The target is a DUF3016 domain-containing protein from Colwelliaceae.

Target sequence: MMKKFIGCLLGFAALMTQVSALQAAEVEVKWTNPDKYTDIDAGEEHRKHFKARVFKSFEEHFVKMAALLPAQHKLVLDITDVDLAGDVNFGGTRRIRIVKELFFPRLEFNYQLLNADNSVVKSAEVALKDMSFLMHSGLKYRSKSFGYEKEMFDKWFYNTFANELVK

Starting nanobody, numbered sequentially along the chain: EVQLVESGGGLVQAGGSLRLSCAASGSTDRRWQQRWYRQAPGKQRELVASITLFGSTSYVDSVKGRFTISRDNAENTLYLQMNSLKPEDTAVYYCWDQVGVSVSNSYWGQGTQVTVSS

This is the structural model for those sequences.
């Protein structure tokens, strides 16, 4: 599944301004072979609905983070593995996701940060894991869906793009 | 290893059209970007058009509205449709294919000549 997000105003009905100078960077996300991801298990929720909710939640977060990058840049993400924090199969008589130290989150992806002309600013293959995620989880992430995974991504994001952030 | 072969070049009068093709062979599991470059006599090679993994395109200003980059992933072929050709478009056109996330994982074609007569 590939999605393209543009943080610009829609040019519509003959009265539209084109891309404004303050528009957020574009995000392009591909979820490669999601049926092979290490752990995106729905538990008691419908498998198709859960997967859609996970992808939507992450994509919305990626759009938010891309707003910190210069306008007309493009952040291209190819997500190749997701291992959600916790594990479903340890919920006793119910299939619920249990969060314990052993079940730390992981995210594997490739990325490119592109200029408007598609020249490459930065790129790499990335494998994230947060084996201490229960020891340092910030308050702002505890109330978010998939907060452990988002916090892990954000730490990588700030570290990787420190010199590219809009100031 | 990837091998790129351009075709479709030739002599055309100003105002005419050409369609360039770039056939890729070898193992090309993923294309992070594909590009057309050109090099006119005595000038440096310049980027003409690019297309990303998701199909997002970009063009140098001098060709916007006249050239269209596209691809057929099933045939492993990149295209450049060139309309309203001008003498200044005369150059050797090269395709370029990035098969890994790193730009060092890229390959060049040998080029095809495009000549636009006035």
């Amino acid at each position: 599944m590939m999605k393209k997000f543009i943080g610009c105003l829609l040019g519509f009905a003959a009265l539209m301004t084109q891309v404004s100078a303050l528009q957020a960077a574009e995000v392009e996300v591909k979820w490669t072979n999601p049926d092979k991801y290490t752990d995106i298990d729905a538990g008691e929720e419908h498998r198709k609905h859960f997967k859609a909710r996970v992808f939507k939640s992450f994509e919305e977060h990626f759009v938010k983070m891309a707003a910190l990058l210069p306008a007309q840049h493009k952040l291209v993400l190819d997500i190749t593995d997701v291992d959600l924090a916790g594990d479903v199969n340890f919920g006793g008589t119910r299939r619920i996701r249990i969060v314990k130290e052993l079940f730390f989150p992981r995210l594997e992806f490739n990325y490119q940060l592109l200029n408007a002309d598609n020249s490459v600013v930065k790129s790499a293959e990335v494998a994230l894991k947060d084996m201490s995620f229960l020891m340092h989880s910030g308050l702002k992430y505890r109330s978010k869906s998939f907060g452990y995974e988002k916090e892990m991504f954000d730490k990588w994001f700030y570290n990787t793009f420190a010199n590219e952030l809009v100031k | 290893e990837v091998q790129l072969v351009e075709s479709g070049g030739g002599l055309v009068q100003a105002g005419g059209s050409l369609r360039l093709s770039c056939a890729a062979s070898g193992s090309t599991d993923r294309r992070w970007q594909q590009r057309w470059y050109r090099q006119a006599p005595g000038k440096q090679r310049e980027l003409v058009a690019s297309i990303t993994l998701f199909g997002s395109t970009s063009y140098v200003d001098s060709v916007k509205g006249r050239f269209t980059i596209s691809r057929d992933n099933a045939e492993n072929t990149l295209y450049l449709q060139m309309n309203s050709l001008k003498p200044e478009d005369t150059a050797v056109y090269y395709c370029w294919d990035q098969v890994g996330v790193s730009v060092s994982n890229s390959y060049w074609g040998q080029g095809t000549q495009v000549t636009v007569s006035s």

None of these binders has been made or tested, so all structures and binding effects are computed predictions.

## Candidate 1: L53F+F54G

How would you characterise the impact of L53F+F54G on the bound state?

Result: The bound state is predicted to be stabilised, and this candidate becomes the running best.

In the binder's CDR2, F54 originally lies against target M2, E28, V29, K30 and V76, while L53 only grazes M2. Afterwards, F53 covers target E28, K30 and V76, and the backbone of G54 hydrogen-bonds to E28. The ring has effectively moved one position, and the flexible glycine may let the loop approach the target strand. Neither mutation can be credited alone.

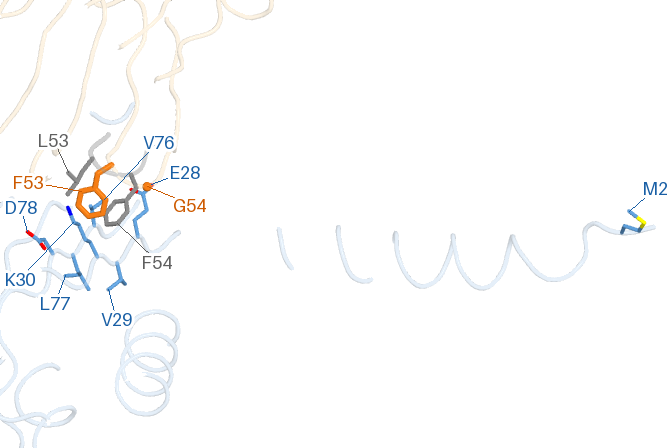
L53F+F54G near target E28, K30 and V76, with old side chains in gray, new ones in orange and target residues in blue. These views use one predicted model apiece and draw its polar contacts as dashes; the text counts only contacts that most of the models share.

## Candidate 2: I51N+V101N

What is the net effect on binding when the running best acquires I51N+V101N?

Result: A large net loss is predicted.

Binder I51, in CDR2, hardly reaches target N118. V101, in CDR3, rests against target N110 and makes backbone hydrogen bonds to Q112 and S123. With two asparagines, the binder cannot be placed reliably. Losing hydrophobic packing at either position could be responsible.

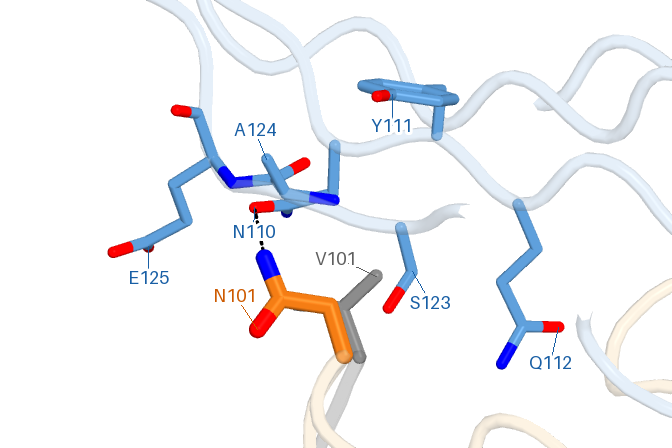
V101N beside target N110, Q112 and S123.

## Candidate 3: G55N+V101P

Could G55N+V101P boost the binder's hold on the target?

Result: No, it is predicted to reduce binding sharply.

Binder G55, in CDR2, only brushes target E28, whereas V101 bonds through its backbone to target Q112 and S123. The variant has no dependable bound arrangement. Proline lacks a backbone NH and may disturb that pairing, but replacing glycine could also strain CDR2.

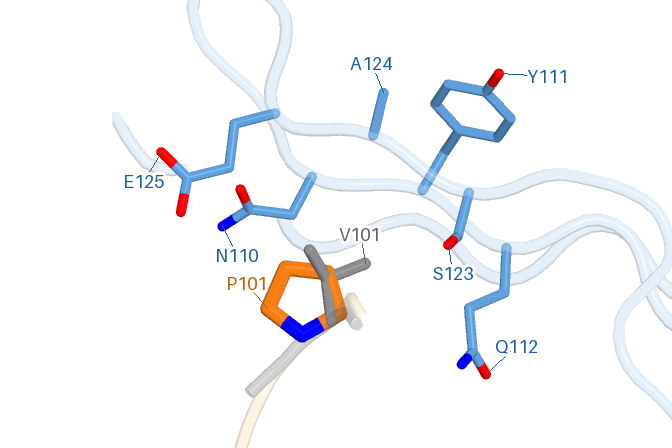
V101P beside target N110, Q112 and S123.

## Candidate 4: S58G

Does S58G bring about stronger binding than that of the running best?

Result: No, predicted binding roughly matches it, and S58 stays.

Binder S58, in CDR2, leans on target D117 and hydrogen-bonds to its backbone. Glycine merely skims the target's A116–N118 loop. However, binder S50 picks up a bond to the D117 backbone, and both S50 and Q33 settle against N118, which may compensate.

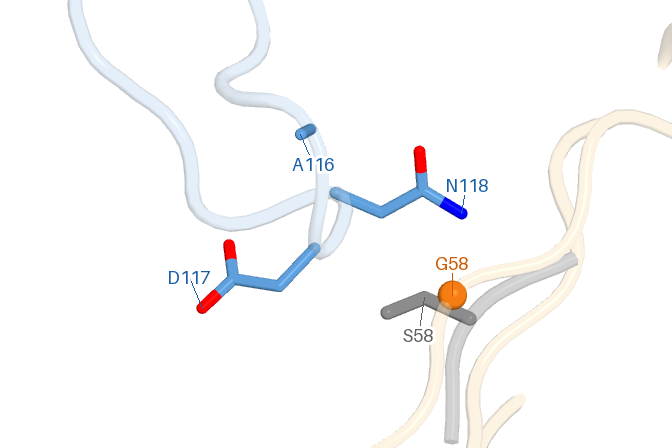
S58G beside target A116, D117 and N118.

## Candidate 5: V101I

Does V101I disrupt the binder's association with the target?

Result: No, association is predicted to be promoted, and this candidate becomes the running best.

Valine's packing is limited to target N110, while isoleucine fits against N110, Q112, S123 and E125. Its extra carbon probably covers more of these strands, since even polar side chains offer carbon surface. The gain comes although valine's backbone bonds, and the bond from binder S58 to target D117, are no longer seen.

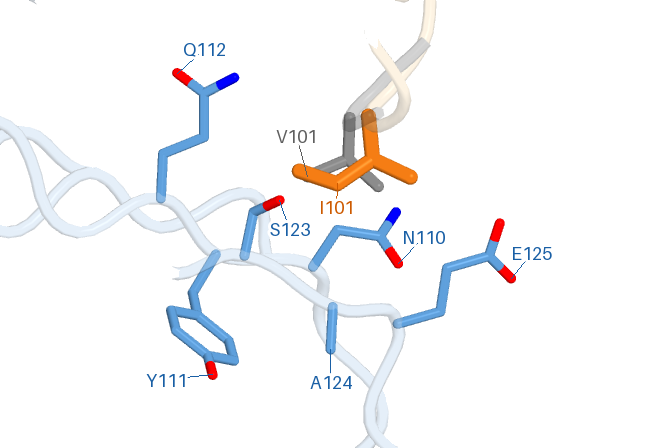
V101I among target N110, Q112, S123 and E125.

## Candidate 6: R35H

Would you estimate that R35H improves, impairs or maintains binding?

Result: It is predicted to impair binding, so R35 stays.

Binder R35, in CDR1, hydrogen-bonds to the backbone of target N118. Histidine makes no lasting contact, and binder Q33 also loses its packing against N118. The shorter side chain probably cannot span the gap to this loop.

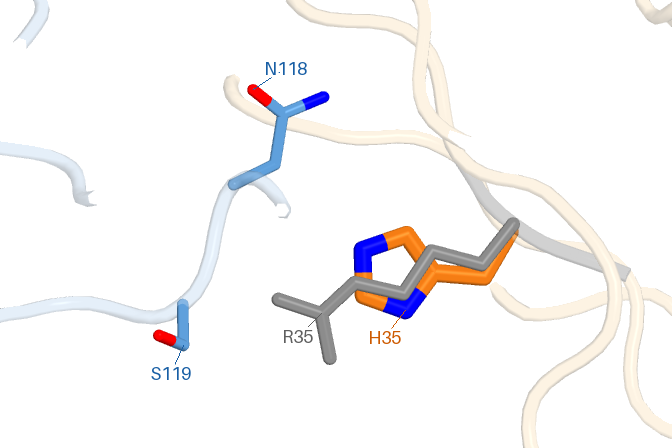
R35H near target N118 and S119.

## Candidate 7: S56N

What does S56N do to the bound state?

Result: The bound state is predicted to be strongly destabilised, so S56 stays.

Binder S56, in CDR2, sits against target K74 and hydrogen-bonds to it, while its backbone bonds to N118. Asparagine keeps the packing and the backbone bond, but exchanges the bond to K74 for bonds to target E26 and E28. These contacts do not readily explain so large a loss, though the site may suit only a small side chain.

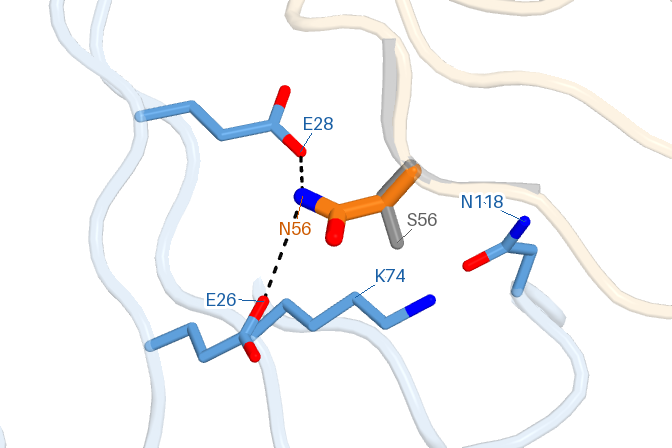
S56N among target E26, E28, K74 and N118.

## Candidate 8: G55S+S56D

On balance, how does G55S+S56D affect binding?

Result: A large net loss is expected.

Before the change, binder G55 grazes target E28 and S56 bonds to K74 and N118. Afterwards, the modelled placement is unreliable. Aspartate might seem a good partner for K74, but the acidic target residues E26 and E28 are nearby and could repel it. The loss of glycine may matter too.

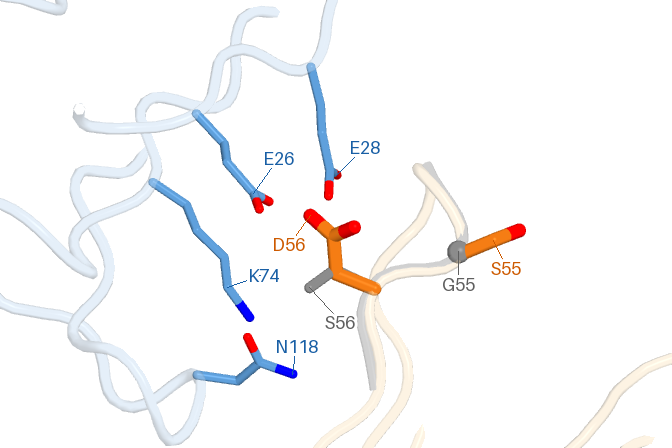
G55S+S56D laid onto the earlier design's pose, near target E26, E28, K74 and N118.

## Candidate 9: I51V

Could I51V give the binder a firmer grip?

Result: No, predicted binding stays about level, and I51 is retained.

Both isoleucine and valine make only glancing contact with target N118. Binder position 51 probably serves the nanobody's own fold more than the interface, so one carbon fewer matters little.

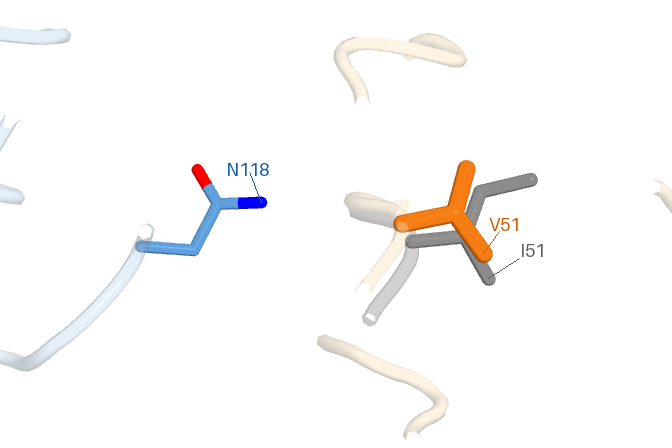
I51V near target N118.

## Candidate 10: F53L+G54S

Does F53L+G54S bind more strongly than the running best?

Result: No, predicted binding weakens greatly.

The pair removes the binder's ring from target E28, K30 and V76 and alters the residue whose backbone bonds to E28. No convincing complex emerges. The starting design also has L53, but with F54 beside it, so this loop may need a ring at one of the two positions.

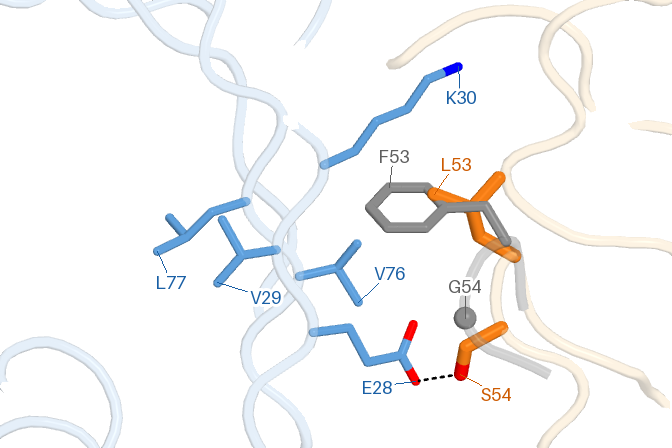
F53L+G54S beside target E28, K30 and V76.

## Candidate 11: G54I+I101Y

Does G54I+I101Y disrupt association with the target?

Result: Yes, severe disruption is predicted.

Binder G54 bonds to target E28, and I101 fits against N110, Q112, S123 and E125. With both enlarged, the binder finds no trustworthy position. Crowding at either site is plausible, but the two effects cannot be separated.

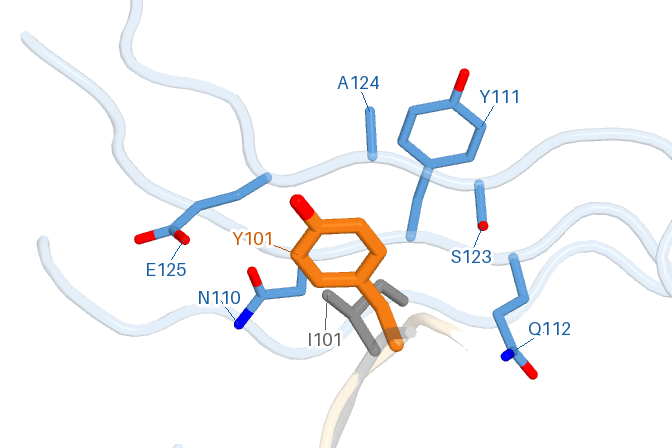
I101Y beside target N110, Q112, S123 and E125.

## Candidate 12: F53N

Is F53N likely to improve, impair or maintain binding?

Result: It is predicted to impair binding heavily.

Binder F53 spreads across target E28, K30 and V76, whereas asparagine only brushes the first two. The patch includes charged residues, yet it appears to favor a broad nonpolar face that can cover the valine and their carbon chains.

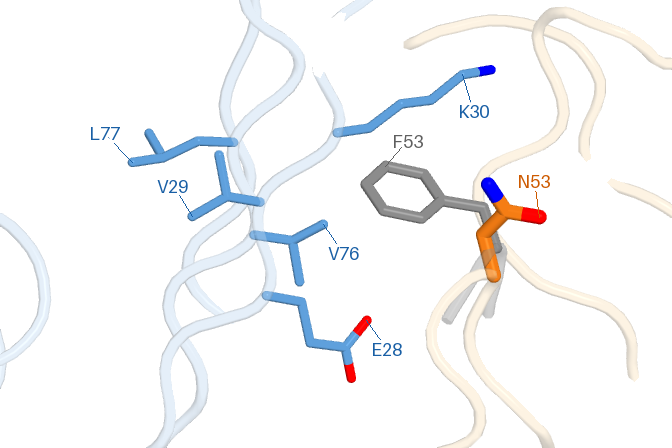
F53N beside target E28, K30 and V76.

## Candidate 13: S56K+T57E

How does the bound state respond to S56K+T57E?

Result: It is predicted to be greatly destabilised.

Binder S56 bonds to target K74 and N118, and its CDR2 neighbor T57 lightly touches both. The charged pair leaves the binder's placement uncertain. Lysine could crowd or repel K74, consistent with a preference for a small residue at 56, although T57E may contribute.

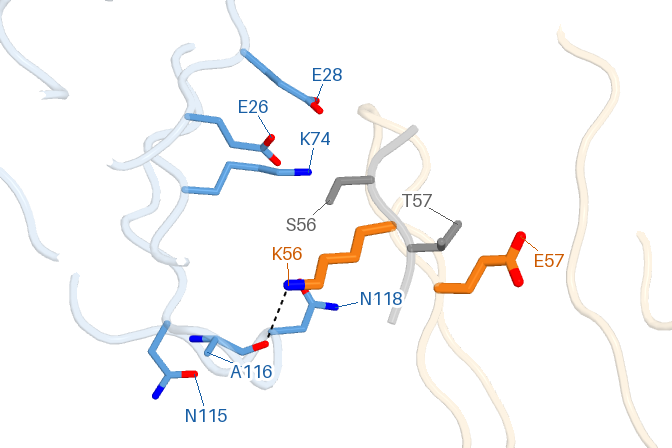
S56K+T57E near target E26, E28, K74 and N118.

## Candidate 14: I51L

What is the net effect of I51L on binding?

Result: Essentially none is predicted, and I51 stays.

Leucine, like isoleucine, scarcely meets target N118. Binder Q33 loses its packing there without evident cost. Together with I51V, this suggests that position 51 accepts aliphatic side chains of different shapes.

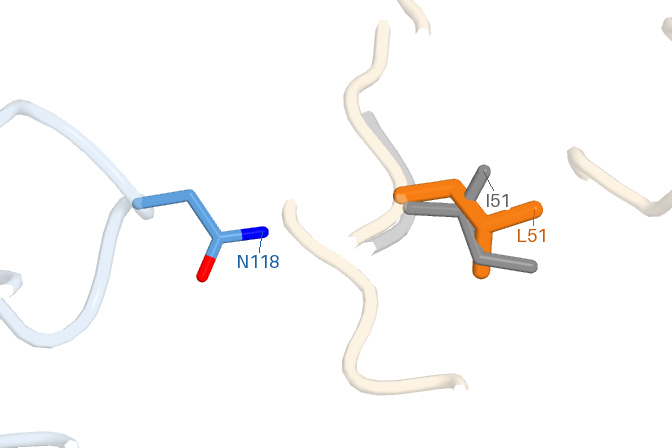
I51L near target N118.

## Candidate 15: G54Y

Could G54Y boost binding to the target?

Result: No, a steep reduction is predicted.

Binder G54 bonds through its backbone to target E28, and with tyrosine no reliable complex is found. The starting design does accommodate a ring at 54, but next to L53. With F53 present, a second ring may have no room, or the loop may depend on glycine's flexibility.

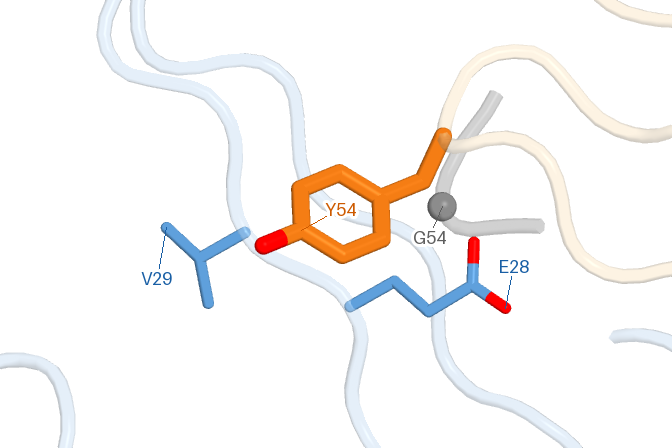
G54Y beside target E28 and V29.

## Candidate 16: R30M

Does R30M bring about stronger binding than that of the running best?

Result: Yes, much stronger binding is predicted, and this candidate becomes the running best.

Binder R30, in CDR1, forms a salt bridge with target D78 in the starting design, but also lies near the like charge of target K30. In the design carried this far, it only grazes target N110. Methionine nestles against K30 and D78, probably supplying packing without repulsion.

The rest of the interface adjusts as well. Binder T52 gains packing against target L114 and N118, and I101 gains a backbone bond to S123, while F53 loses its packing against E28 and V76.

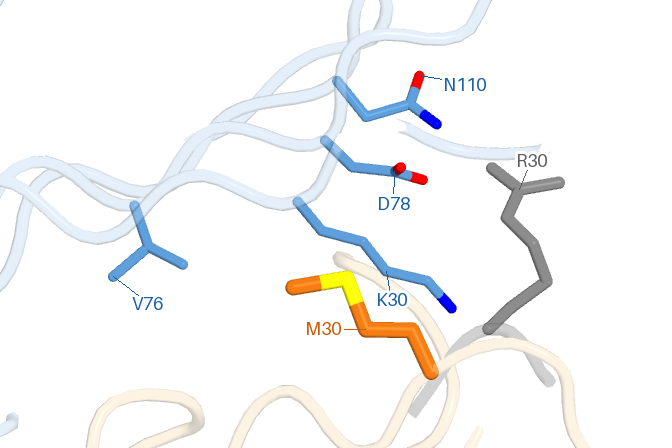
R30M near target K30, D78 and N110.

## What this target wants

The best design overall carries R30M+L53F+F54G+V101I and is predicted to bind far better than the start, with a confidently modelled interface.

Final sequence: EVQLVESGGGLVQAGGSLRLSCAASGSTDMRWQQRWYRQAPGKQRELVASITFGGSTSYVDSVKGRFTISRDNAENTLYLQMNSLKPEDTAVYYCWDQVGISVSNSYWGQGTQVTVSS

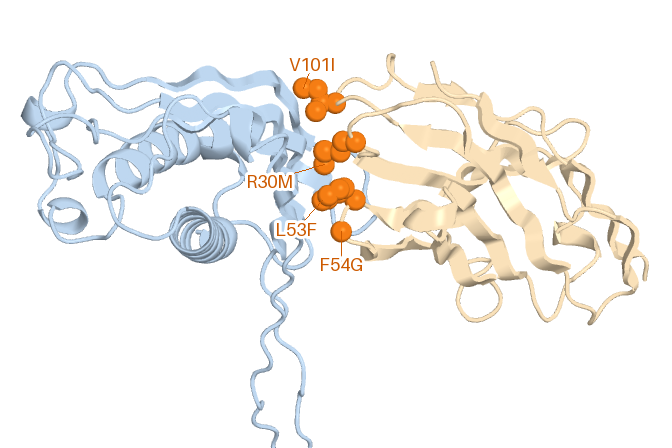
The final complex, with the target in pale blue, the binder in pale orange and the side chains that differ from the start as orange spheres.

The predictions favor nonpolar side chains laid across the target's largely polar strands. These are methionine at binder position 30, against target K30 and D78; phenylalanine at 53, finally against M2 and K30; and isoleucine at 101, along Q112 and S123–E125. Binder W32 covers target V76, D78 and N110–Q112 in both the first and final designs, though it is never varied.

Hydrogen bonds complete the modelled interface. The predictions favor glycine at 54 beside F53, with its backbone bonded to target E28, a small serine at 56 for K74, and a long arginine at 35 to reach the N118 backbone. Binder position 51 tolerates valine or leucine, and 58 tolerates glycine, without predicted gain.

The predictions argue against restoring arginine at 30, shortening R35 to histidine, putting asparagine at 53 or 56, or placing tyrosine beside F53. Charges at 56 and 57, replacements for G55, and asparagine, proline or tyrosine at 101 also warrant caution, but they appear only in paired mutations, so their individual costs remain unknown.